Substitutions in a minibinder designed against a bacterial PIN domain-containing protein

The target was a bacterial PIN domain-containing protein, with the sequence: MTFSSCLTNQNNVIVLDASVIINLLATANASAILQALKSDLVVTGNVVREIDQGLANGRPESKHLAELIDARVLRMEELAGPSLEHFFDMVSGHTSDSLGDGEAATLAFAYSNGFCAAIDEKKATRIAGERFEAMKLVTTIDILAYKPVQALLGHEVLGNATLQALQVARMQVRPHQFDWVAQLIGADNLAECASLKKLARRRIESLGTTIPTSSVDTRRLPS

The starting minibinder had the sequence: MKLRKLSKKEKEEIREEVRKRLLKPFRNEMQLIGSNKVSEDMSIEEMEELAYEEMARHPLSEKEKEATEDFLKQMEKAFEKQVKKLLKERRKQ

Here is the predicted structure of the unmutated complex.
């Protein structure tokens, strides 16, 4: 199984949504992971303020984000001109397409500048695909699976980092990413992730409803 | 397809729908400049009036004032654009 990734393209700038930042911070490896991308990394002021407002209840994300910005691992940018226009187009549209201000700002900034957007939410990905032809999108899992990140952390550290994002930040896993995540964190840890239990059950039910030609084609055996 | 005429009530319902969608971004902008005076029933015109009053009351740099004015300009533009779009769509039903 392969993950689509704009991370393989040269000269990408990546604009990070709040969920991606929160997931990476939960890994306790955010600075190292982000630096391994070797890309210019942007966070909008809308996302910074969202993290400041919604996560102040004893969670350290606001402080850690500020440290990443102060260290210039990320740079903060404000919407203006064309990006602000695109932002308003998204937030003034149908309520069935409701995006948080951070998601709309991330997509608007990325689109108006021709940058990649890092978005975990399926709804935001769908809206981006409907509105913006050819916009490059990645998820936190795409970032974790990026070869230089895997090489940097190694299997054990990457597995623990991924597990922390799942348990602490409730990182979303898409169906095509499930096998990679499950193999990485292992069966015991998989059983402890409530959100993954639903995906695991669906995978088992899907396999159980197929006619078992399973497994071994005896016509190919030499005996 | 024939376009039907819309009642005054239908036009007002569409404008109210779009107004509600813009309320949250506007409240966030006012909080950024230090204001908590946004009410749920403000018209777009009332939102603009509040913003200018609050810009005068708060110590903002010229860059911050320009950013808020750009926000208000784009908000009003988006309101009219989306209302026109929804009216056109409703007339096609």
């Amino acid at each position: 199984m392969t993950f689509s990734s704009c991370l393989t393209n040269q000269n990408n700038v990546i604009v990070l949504d709040a969920s991606v930042i929160i997931n990476l911070l939960a890994t306790a490896n955010a600075s190292a992971i982000l630096q391994a991308l070797k890309s210019d990394l942007v966070v909008t002021g809308n996302v910074v303020r969202e993290i400041d407002q919604g996560l102040a209840n004893g969670r350290p994300e606001s402080k850690h984000l500020a440290e990443l910005i102060d260290a210039r691992v990320l740079r903060m940018e404000e919407l203006a001109g064309p990006s602000l226009e695109h932002f308003f187009d998204m937030v003034s549209g149908h309520t069935s397409d409701s995006l948080g201000d951070g998601e709309a700002a991330t997509l608007a900034f990325a689109y108006s500048n021709g940058f990649c957007a890092a978005i975990d939410e399926k709804k935001a990905t769908r809206i981006a695909g409907e509105r913006f032809e050819a916009m490059k999108l990645v998820t936190t899992i795409d970032i974790l699976a990026y070869k230089p990140v895997q090489a940097l952390l190694g299997h054990e550290v990457l597995g623990n980092a991924t597990l922390q994002a799942l348990q602490v930040a409730r990182m979303q896993v898409r169906p095509h990413q499930f096998d990679w995540v499950a193999q990485l964190i292992g069966a015991d840890n998989l059983a402890e992730c409530a959100s993954l239990k639903k995906l695991a059950r669906r995978r088992i039910e899907s396999l159980g409803t197929t006619i078992p030609t399973s497994s071994v084609d005896t016509r190919r055996l030499p005996s | 397809m024939k376009l039907r005429k819309l009642s005054k009530k239908e036009k007002e319902e569409i404008r109210e729908e779009v107004r509600k969608r813009l309320l949250k971004p506007f409240r966030n902008e006012m909080q950024l400049i230090g204001s908590n005076k946004v009410s749920e029933d403000m018209s777009i015109e009332e939102m603009e009036e509040l913003a200018y009053e609050e810009m005068a009351r708060h110590p903002l740099s010229e860059k911050e004032k320009e950013a808020t004015e750009d926000f208000l300009k784009q908000m009003e533009k988006a309101f009219e654009k989306q209302v026109k779009k929804l009216l056109k769509e409703r007339r096609k039903q």

All structures and binding outcomes described here were computed with a structure prediction model, and none was measured experimentally.

In trial 1, the substitutions N28Y/D70F/Q74Y were made in the starting binder and were predicted to be strongly deleterious. Binder N28 and D70 had hydrogen-bonded to target D101 and the G81 backbone, respectively, while binder Q74 had rested against target L84, E85 and F88. With three aromatic replacements, the binder could not be placed reliably, and no single cause could be assigned. The starting design remained the template, meaning the best design so far.

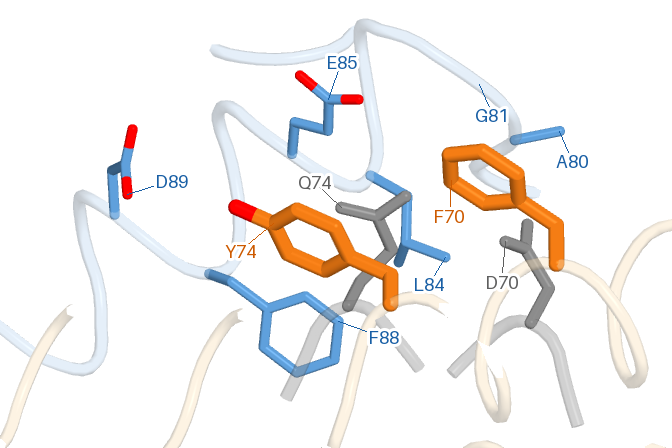
Binder substitutions Q74Y and D70F near target G81, L84, E85 and F88, with old side chains in gray, new ones in orange and target residues in blue. The close-ups each come from a single predicted structure, whose polar contacts are dashed; the text goes by what most predictions agree on, which may be fewer bonds.

Trial 2 introduced L86F in helix 3, and predicted affinity increased. The leucine had only grazed target H94, whereas the phenylalanine lay against both G93 and H94, suggesting that the larger ring reached this patch more fully. Binder E89 also gained a hydrogen bond to target H94, while binder R21 stopped packing against target G93. This variant became the template.

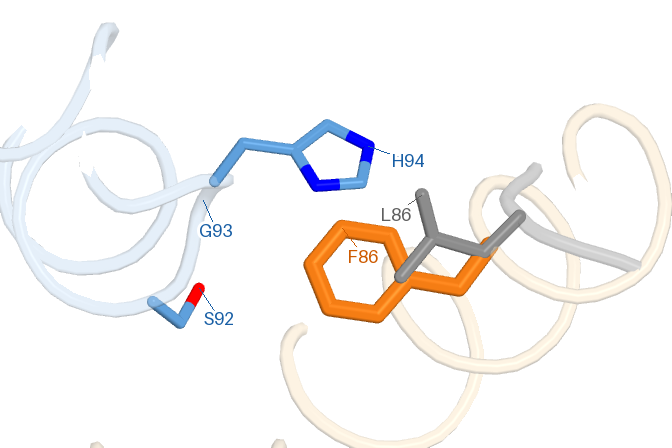
Binder substitution L86F beside target S92, G93 and H94.

In trial 3, P25V in helix 1 was computed to be highly unfavorable. The proline had sat against target F87 and V91, and the variant gave no dependable binding geometry. Because valine is also small and nonpolar, the shape of the proline ring or its effect on the helix may have mattered more than hydrophobicity alone.

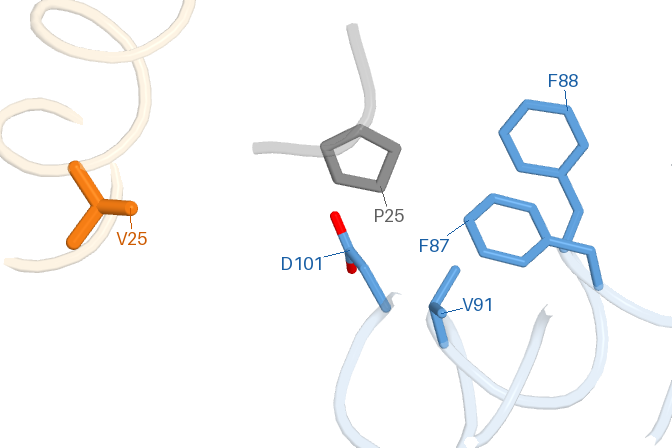
Binder substitution P25V, overlaid on the template's pose, with target F87, F88, V91 and D101.

Trial 4 combined P25M/F71W/M75I, and predicted affinity decreased sharply. All three positions kept their hydrophobic partners, and binder M25 additionally reached target F88. Elsewhere, binder L32 met target Q53, and binder E29 hydrogen-bonded to target N46 but approached the similarly charged D101. That repulsion or a poorer fit of the new side chains may have contributed, but the largely preserved contacts did not explain so great a loss.

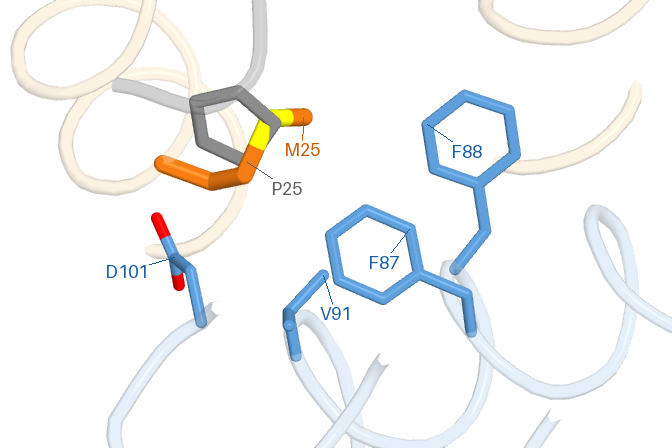
Binder substitution P25M with target F87, F88, V91 and D101.

Y52K/D70E, in trial 5, was predicted to be beneficial. Binder position 52, in helix 2, had no persistent target contact with either side chain. In helix 3, E70 kept the aspartate's hydrogen bond to the target G81 backbone and added packing against target L84, which D70 lacked in this template. The extra methylene offered a plausible explanation, although the substitutions were not tested separately. Both were carried forward.

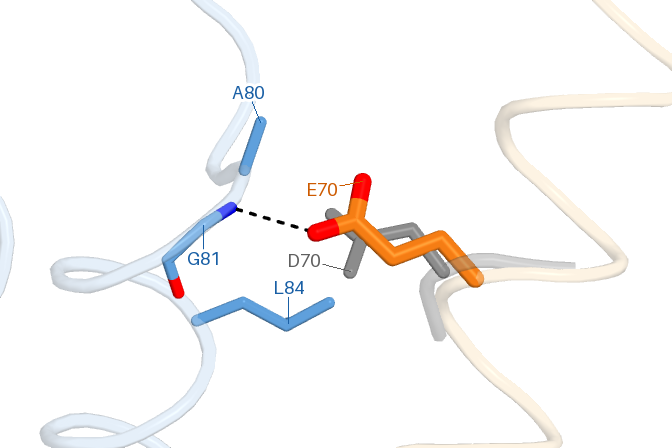
Binder substitution D70E next to target A80, G81 and L84.

In trial 6, Q74A in helix 3 was predicted to be neutral. Alanine retained contact with target L84 and F88 but gave up the glutamine's hydrogen bonds to the target backbone at G81 and E85, along with its packing against E85. Binder K24 also lost contact with target D101. These interactions apparently contributed little on balance, and the template was kept.

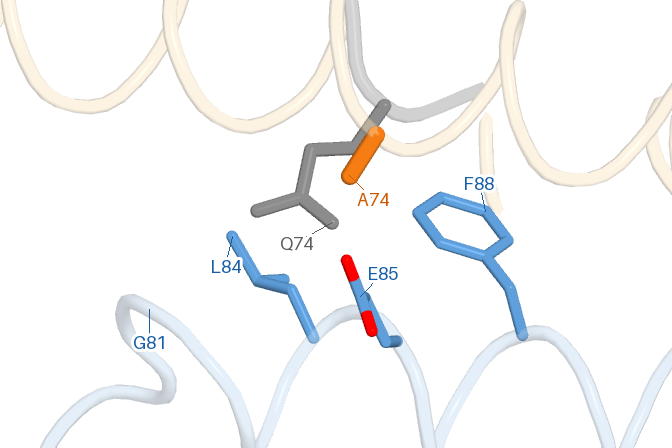
Binder substitution Q74A with target G81, L84, E85 and F88.

Trial 7 tested Q74H, which left predicted affinity essentially unchanged. Like alanine, histidine touched target L84 and F88 without the backbone hydrogen bonds, and binder K24 again parted from target D101. Packing against the two hydrophobic residues thus seemed sufficient here. The template retained Q74.

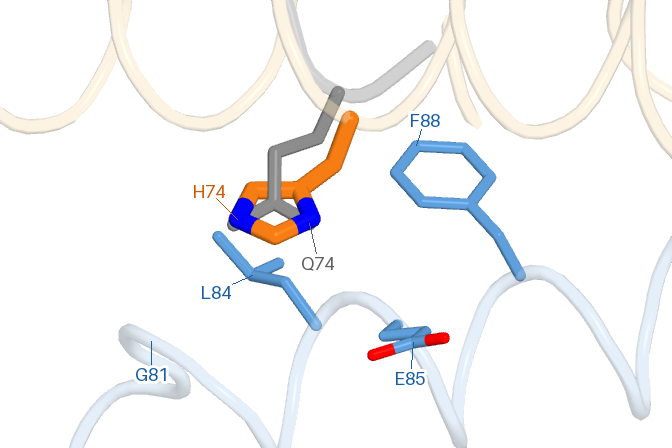
Binder substitution Q74H with target G81, L84, E85 and F88.

The helix 3 substitutions of trial 8, K77Y/A78L/Q82R, were computed to be strongly unfavorable. In the template, binder K77 had only brushed target E85, while binder A78 and Q82 had contacted target F88 and S92, respectively. No reliable complex was obtained for the variant. The added bulk may have crowded this face of the helix, but individual effects could not be separated.

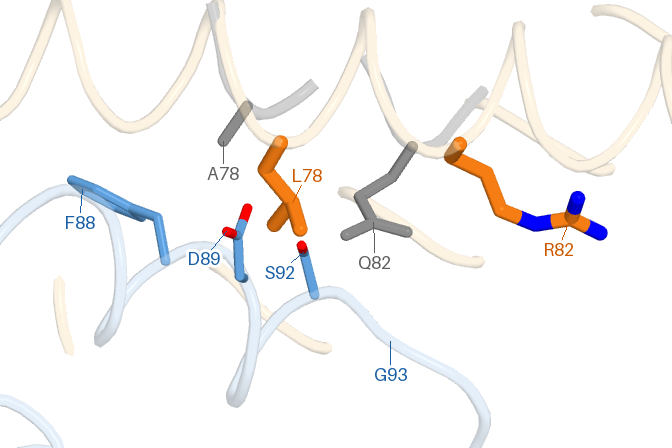
Binder substitutions A78L and Q82R, overlaid on the template's pose, with target F88, D89, S92 and G93.

With R21H/F71Y in trial 9, predicted affinity decreased greatly. Binder R21, in helix 1, had lain against target S92 and T95 and hydrogen-bonded to T95 and the G93 backbone. Binder F71, in helix 3, had covered target L84 and F88. The variant's placement was uncertain, so histidine's shorter reach and a tyrosine hydroxyl in a nonpolar site were only possible explanations.

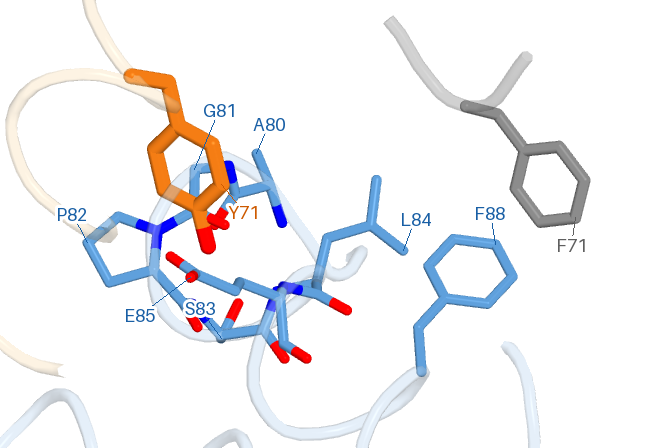
Binder substitution F71Y, superimposed on the template's pose, near target G81, L84, E85 and F88.

Trial 10 made E70V/F71K, a pair predicted to be severely deleterious. Valine, whose side chain cannot hydrogen-bond, lost the glutamate's contacts with target G81 and L84. Lysine still touched target L84 but no longer met F88. Either loss could have contributed, as could the cost of placing a charge against a hydrophobic surface.

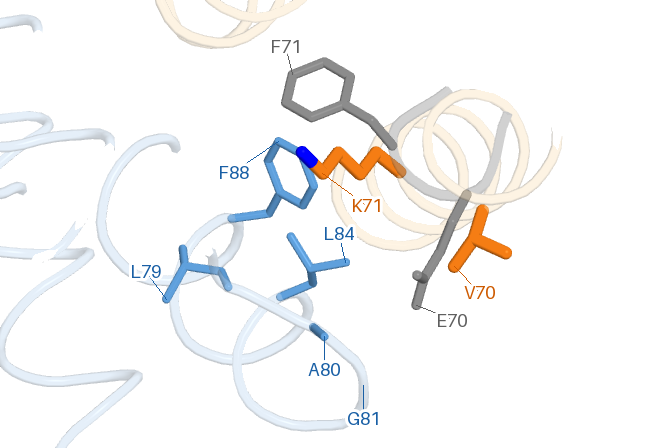
Binder substitutions F71K and E70V with target A80, G81, L84 and F88.

In trial 11, M75F/F86Q/K88R was computed to be unfavorable. Binder position 75 stayed against target F88, and binder position 88 had no lasting contact before or after. Binder Q86 merely grazed target S92, where the phenylalanine had covered G93 and H94, and binder P25 lost contact with target V91. A cost from removing the ring at position 86 would agree with trial 2, but was not isolated here.

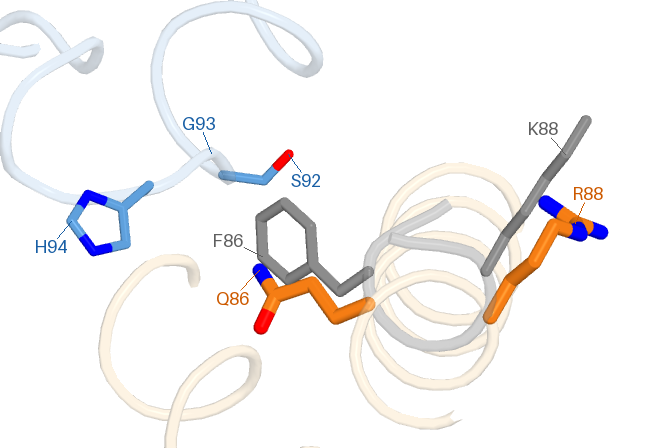
Binder substitutions F86Q and K88R with target S92, G93 and H94.

Trial 12 paired F71Y/A78I, and predicted affinity decreased steeply. Both original binder residues had contacted target F88, with F71 also meeting target L84, and the variant could not be positioned with confidence. Enlarging two side chains around the same target ring may have disrupted a close fit.

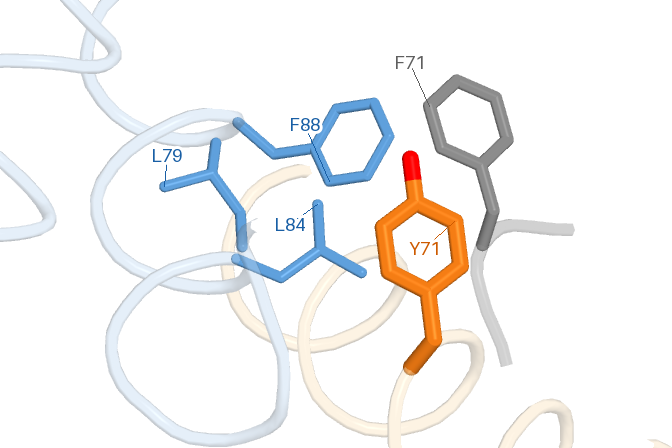
Binder substitution F71Y, overlaid on the template's pose, with target L79, L84 and F88.

A78I alone, in trial 13, was predicted to be deleterious. Isoleucine kept the alanine's contact with target F88 and also reached target D89. A branched, nonpolar side chain may have been poorly suited to a spot beside a carboxylate, and isoleucine also favors helices less than alanine does. The loss was smaller than in trial 12, implying that F71Y had added its own penalty there.

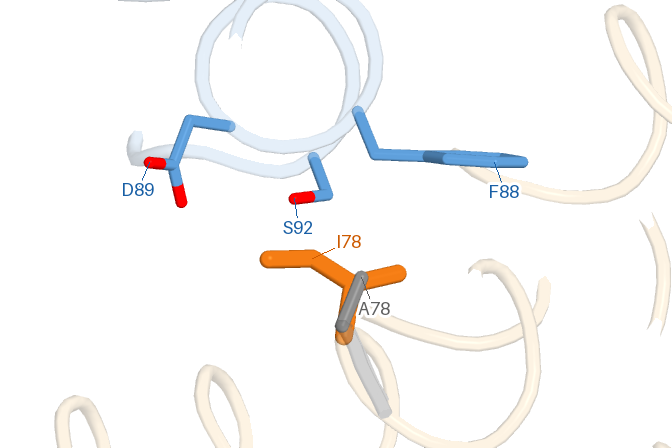
Binder substitution A78I beside target F88, D89 and S92.

In trial 14, P25D was computed to be highly unfavorable. It replaced the proline that had rested on target F87 and V91 with a charged residue, and no trustworthy arrangement of the complex emerged. Charge suits such a patch poorly, but the similar outcome with valine suggested that losing proline was itself costly.

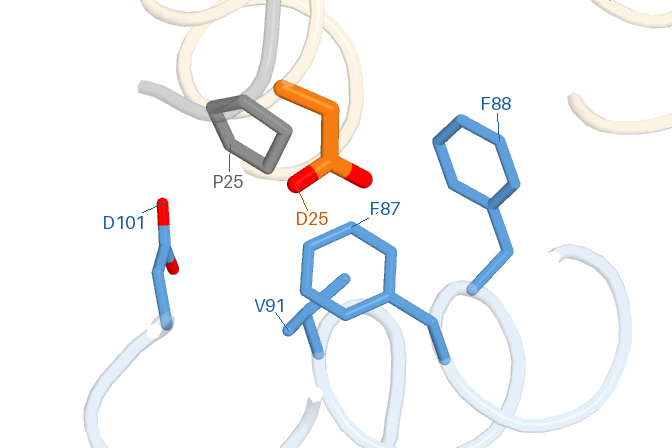
Binder substitution P25D, superimposed on the template's pose, with target F87, F88, V91 and D101.

Trial 15 introduced L22R/Q74S, which was predicted to be strongly deleterious. Binder L22 had contacted target F88 and S92, and binder Q74 had engaged target G81, L84, E85 and F88. The variant's contacts could not be reliably assigned. Since position 74 had tolerated alanine and histidine, arginine beside the target's aromatic ring was the likelier cause, though it was not tested alone.

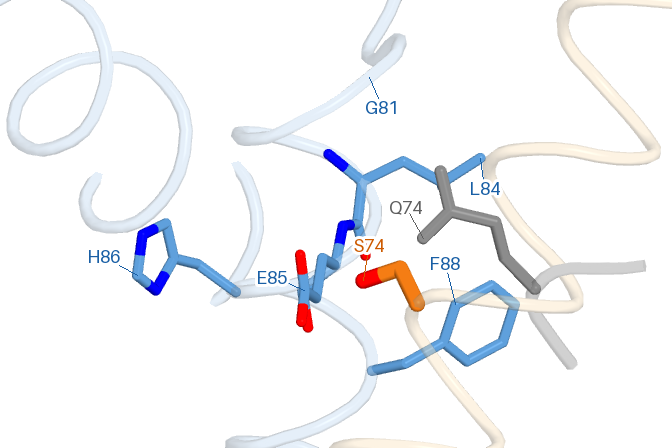
Binder substitution Q74S, overlaid on the template's pose, with target G81, L84, E85 and F88.

For P25D/L32R in trial 16, predicted affinity decreased greatly. Binder D25 remained against target F87 and V91 but lay near the negatively charged D101, while binder R32 kept the leucine's contact with target R49 and brought two positive charges together. Binder K24 lost contact with target D101. Repulsion was plausible at both sites, but P25D alone had already produced a large loss, leaving the effect of L32R unresolved.

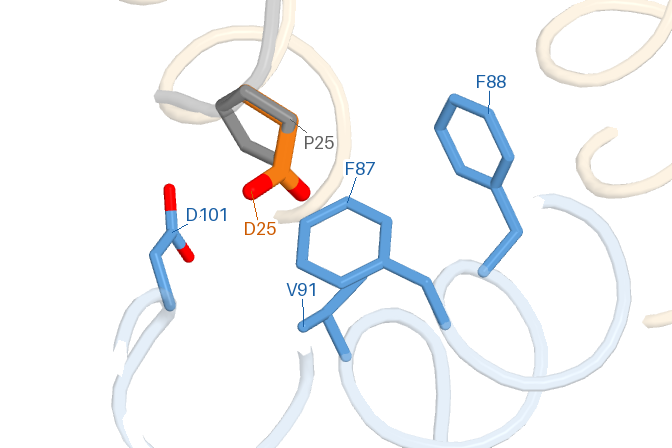
Binder substitution P25D near target F87, F88, V91 and D101.

In trial 17, R21K was predicted to be neutral. Lysine preserved the contact with target S92 and the hydrogen bonds to T95 and the G93 backbone, while packing against G93 in place of T95. Binder E89 gained packing against target H94. Either long, basic side chain appeared adequate, and the template kept R21.

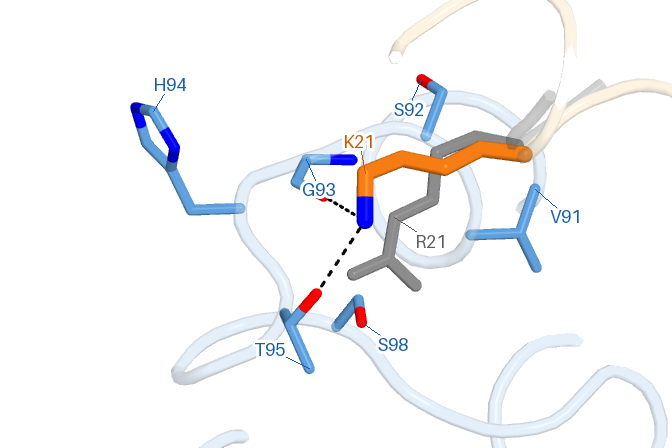
Binder substitution R21K with target S92, G93, H94 and T95.

Trial 18 combined R27K/L32K/F86L and was computed to be favorable. Binder position 27 had no steady contact in either form. Binder K32 stayed against target R49 and also reached target E78, whose negative charge may have suited it. New hydrogen bonds linked binder R21 to the target S92 backbone and binder Q31 to target Q53. The restored binder L86 only skimmed target H94, giving up the packing gained in trial 2, so one or both lysines probably supplied the benefit, although neither was isolated. All three substitutions were kept.

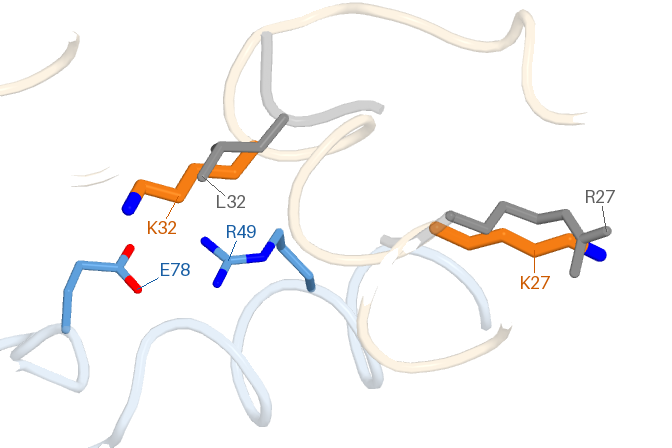
Binder substitutions L32K and R27K with target R49 and E78.

The design from trial 18 was the best overall, with a confidently modelled interface and a large increase in predicted affinity over the start. Because position 86 had reverted to leucine, its net substitutions were R27K/L32K/Y52K/D70E.

Its sequence was: MKLRKLSKKEKEEIREEVRKRLLKPFKNEMQKIGSNKVSEDMSIEEMEELAKEEMARHPLSEKEKEATEEFLKQMEKAFEKQVKKLLKERRKQ

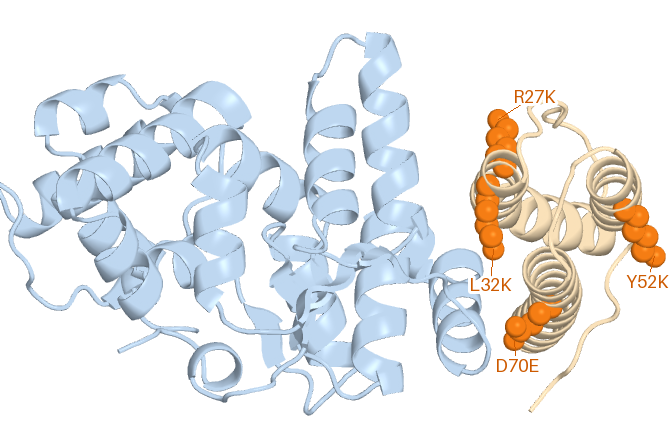
The whole final complex, with the target in pale blue, the binder in pale orange and the side chains that differ from the start as orange spheres.

Taken together, the predictions favored a close nonpolar fit of binder helices 1 and 3 over target L84, F87, F88 and V91, provided by binder L22, P25, F71, M75 and A78. Single substitutions supported proline at position 25 and alanine over the bulkier isoleucine at 78. Support for leucine at 22, phenylalanine at 71 and methionine at 75 was less direct, because these were changed only in combinations. Binder position 74 accepted glutamine, alanine or histidine, each touching target L84 and F88.

Around this core, the predictions favored mostly long polar side chains on the binder: arginine or lysine at 21 near target S92, glutamate at 70 near target G81 and L84, and lysine at 32 near target R49 and E78, the last two supported only in combinations. In the final model, binder N28 and Q31 hydrogen-bonded to target R49 and Q53, respectively, and binder K81 formed a salt bridge with target D89. Phenylalanine at binder position 86 was predicted to help as a single substitution but was not essential. The changes to avoid, according to the predictions, were replacing binder P25, adding bulk or charge at the core positions around target F88, and possibly bringing acidic side chains close to target D101.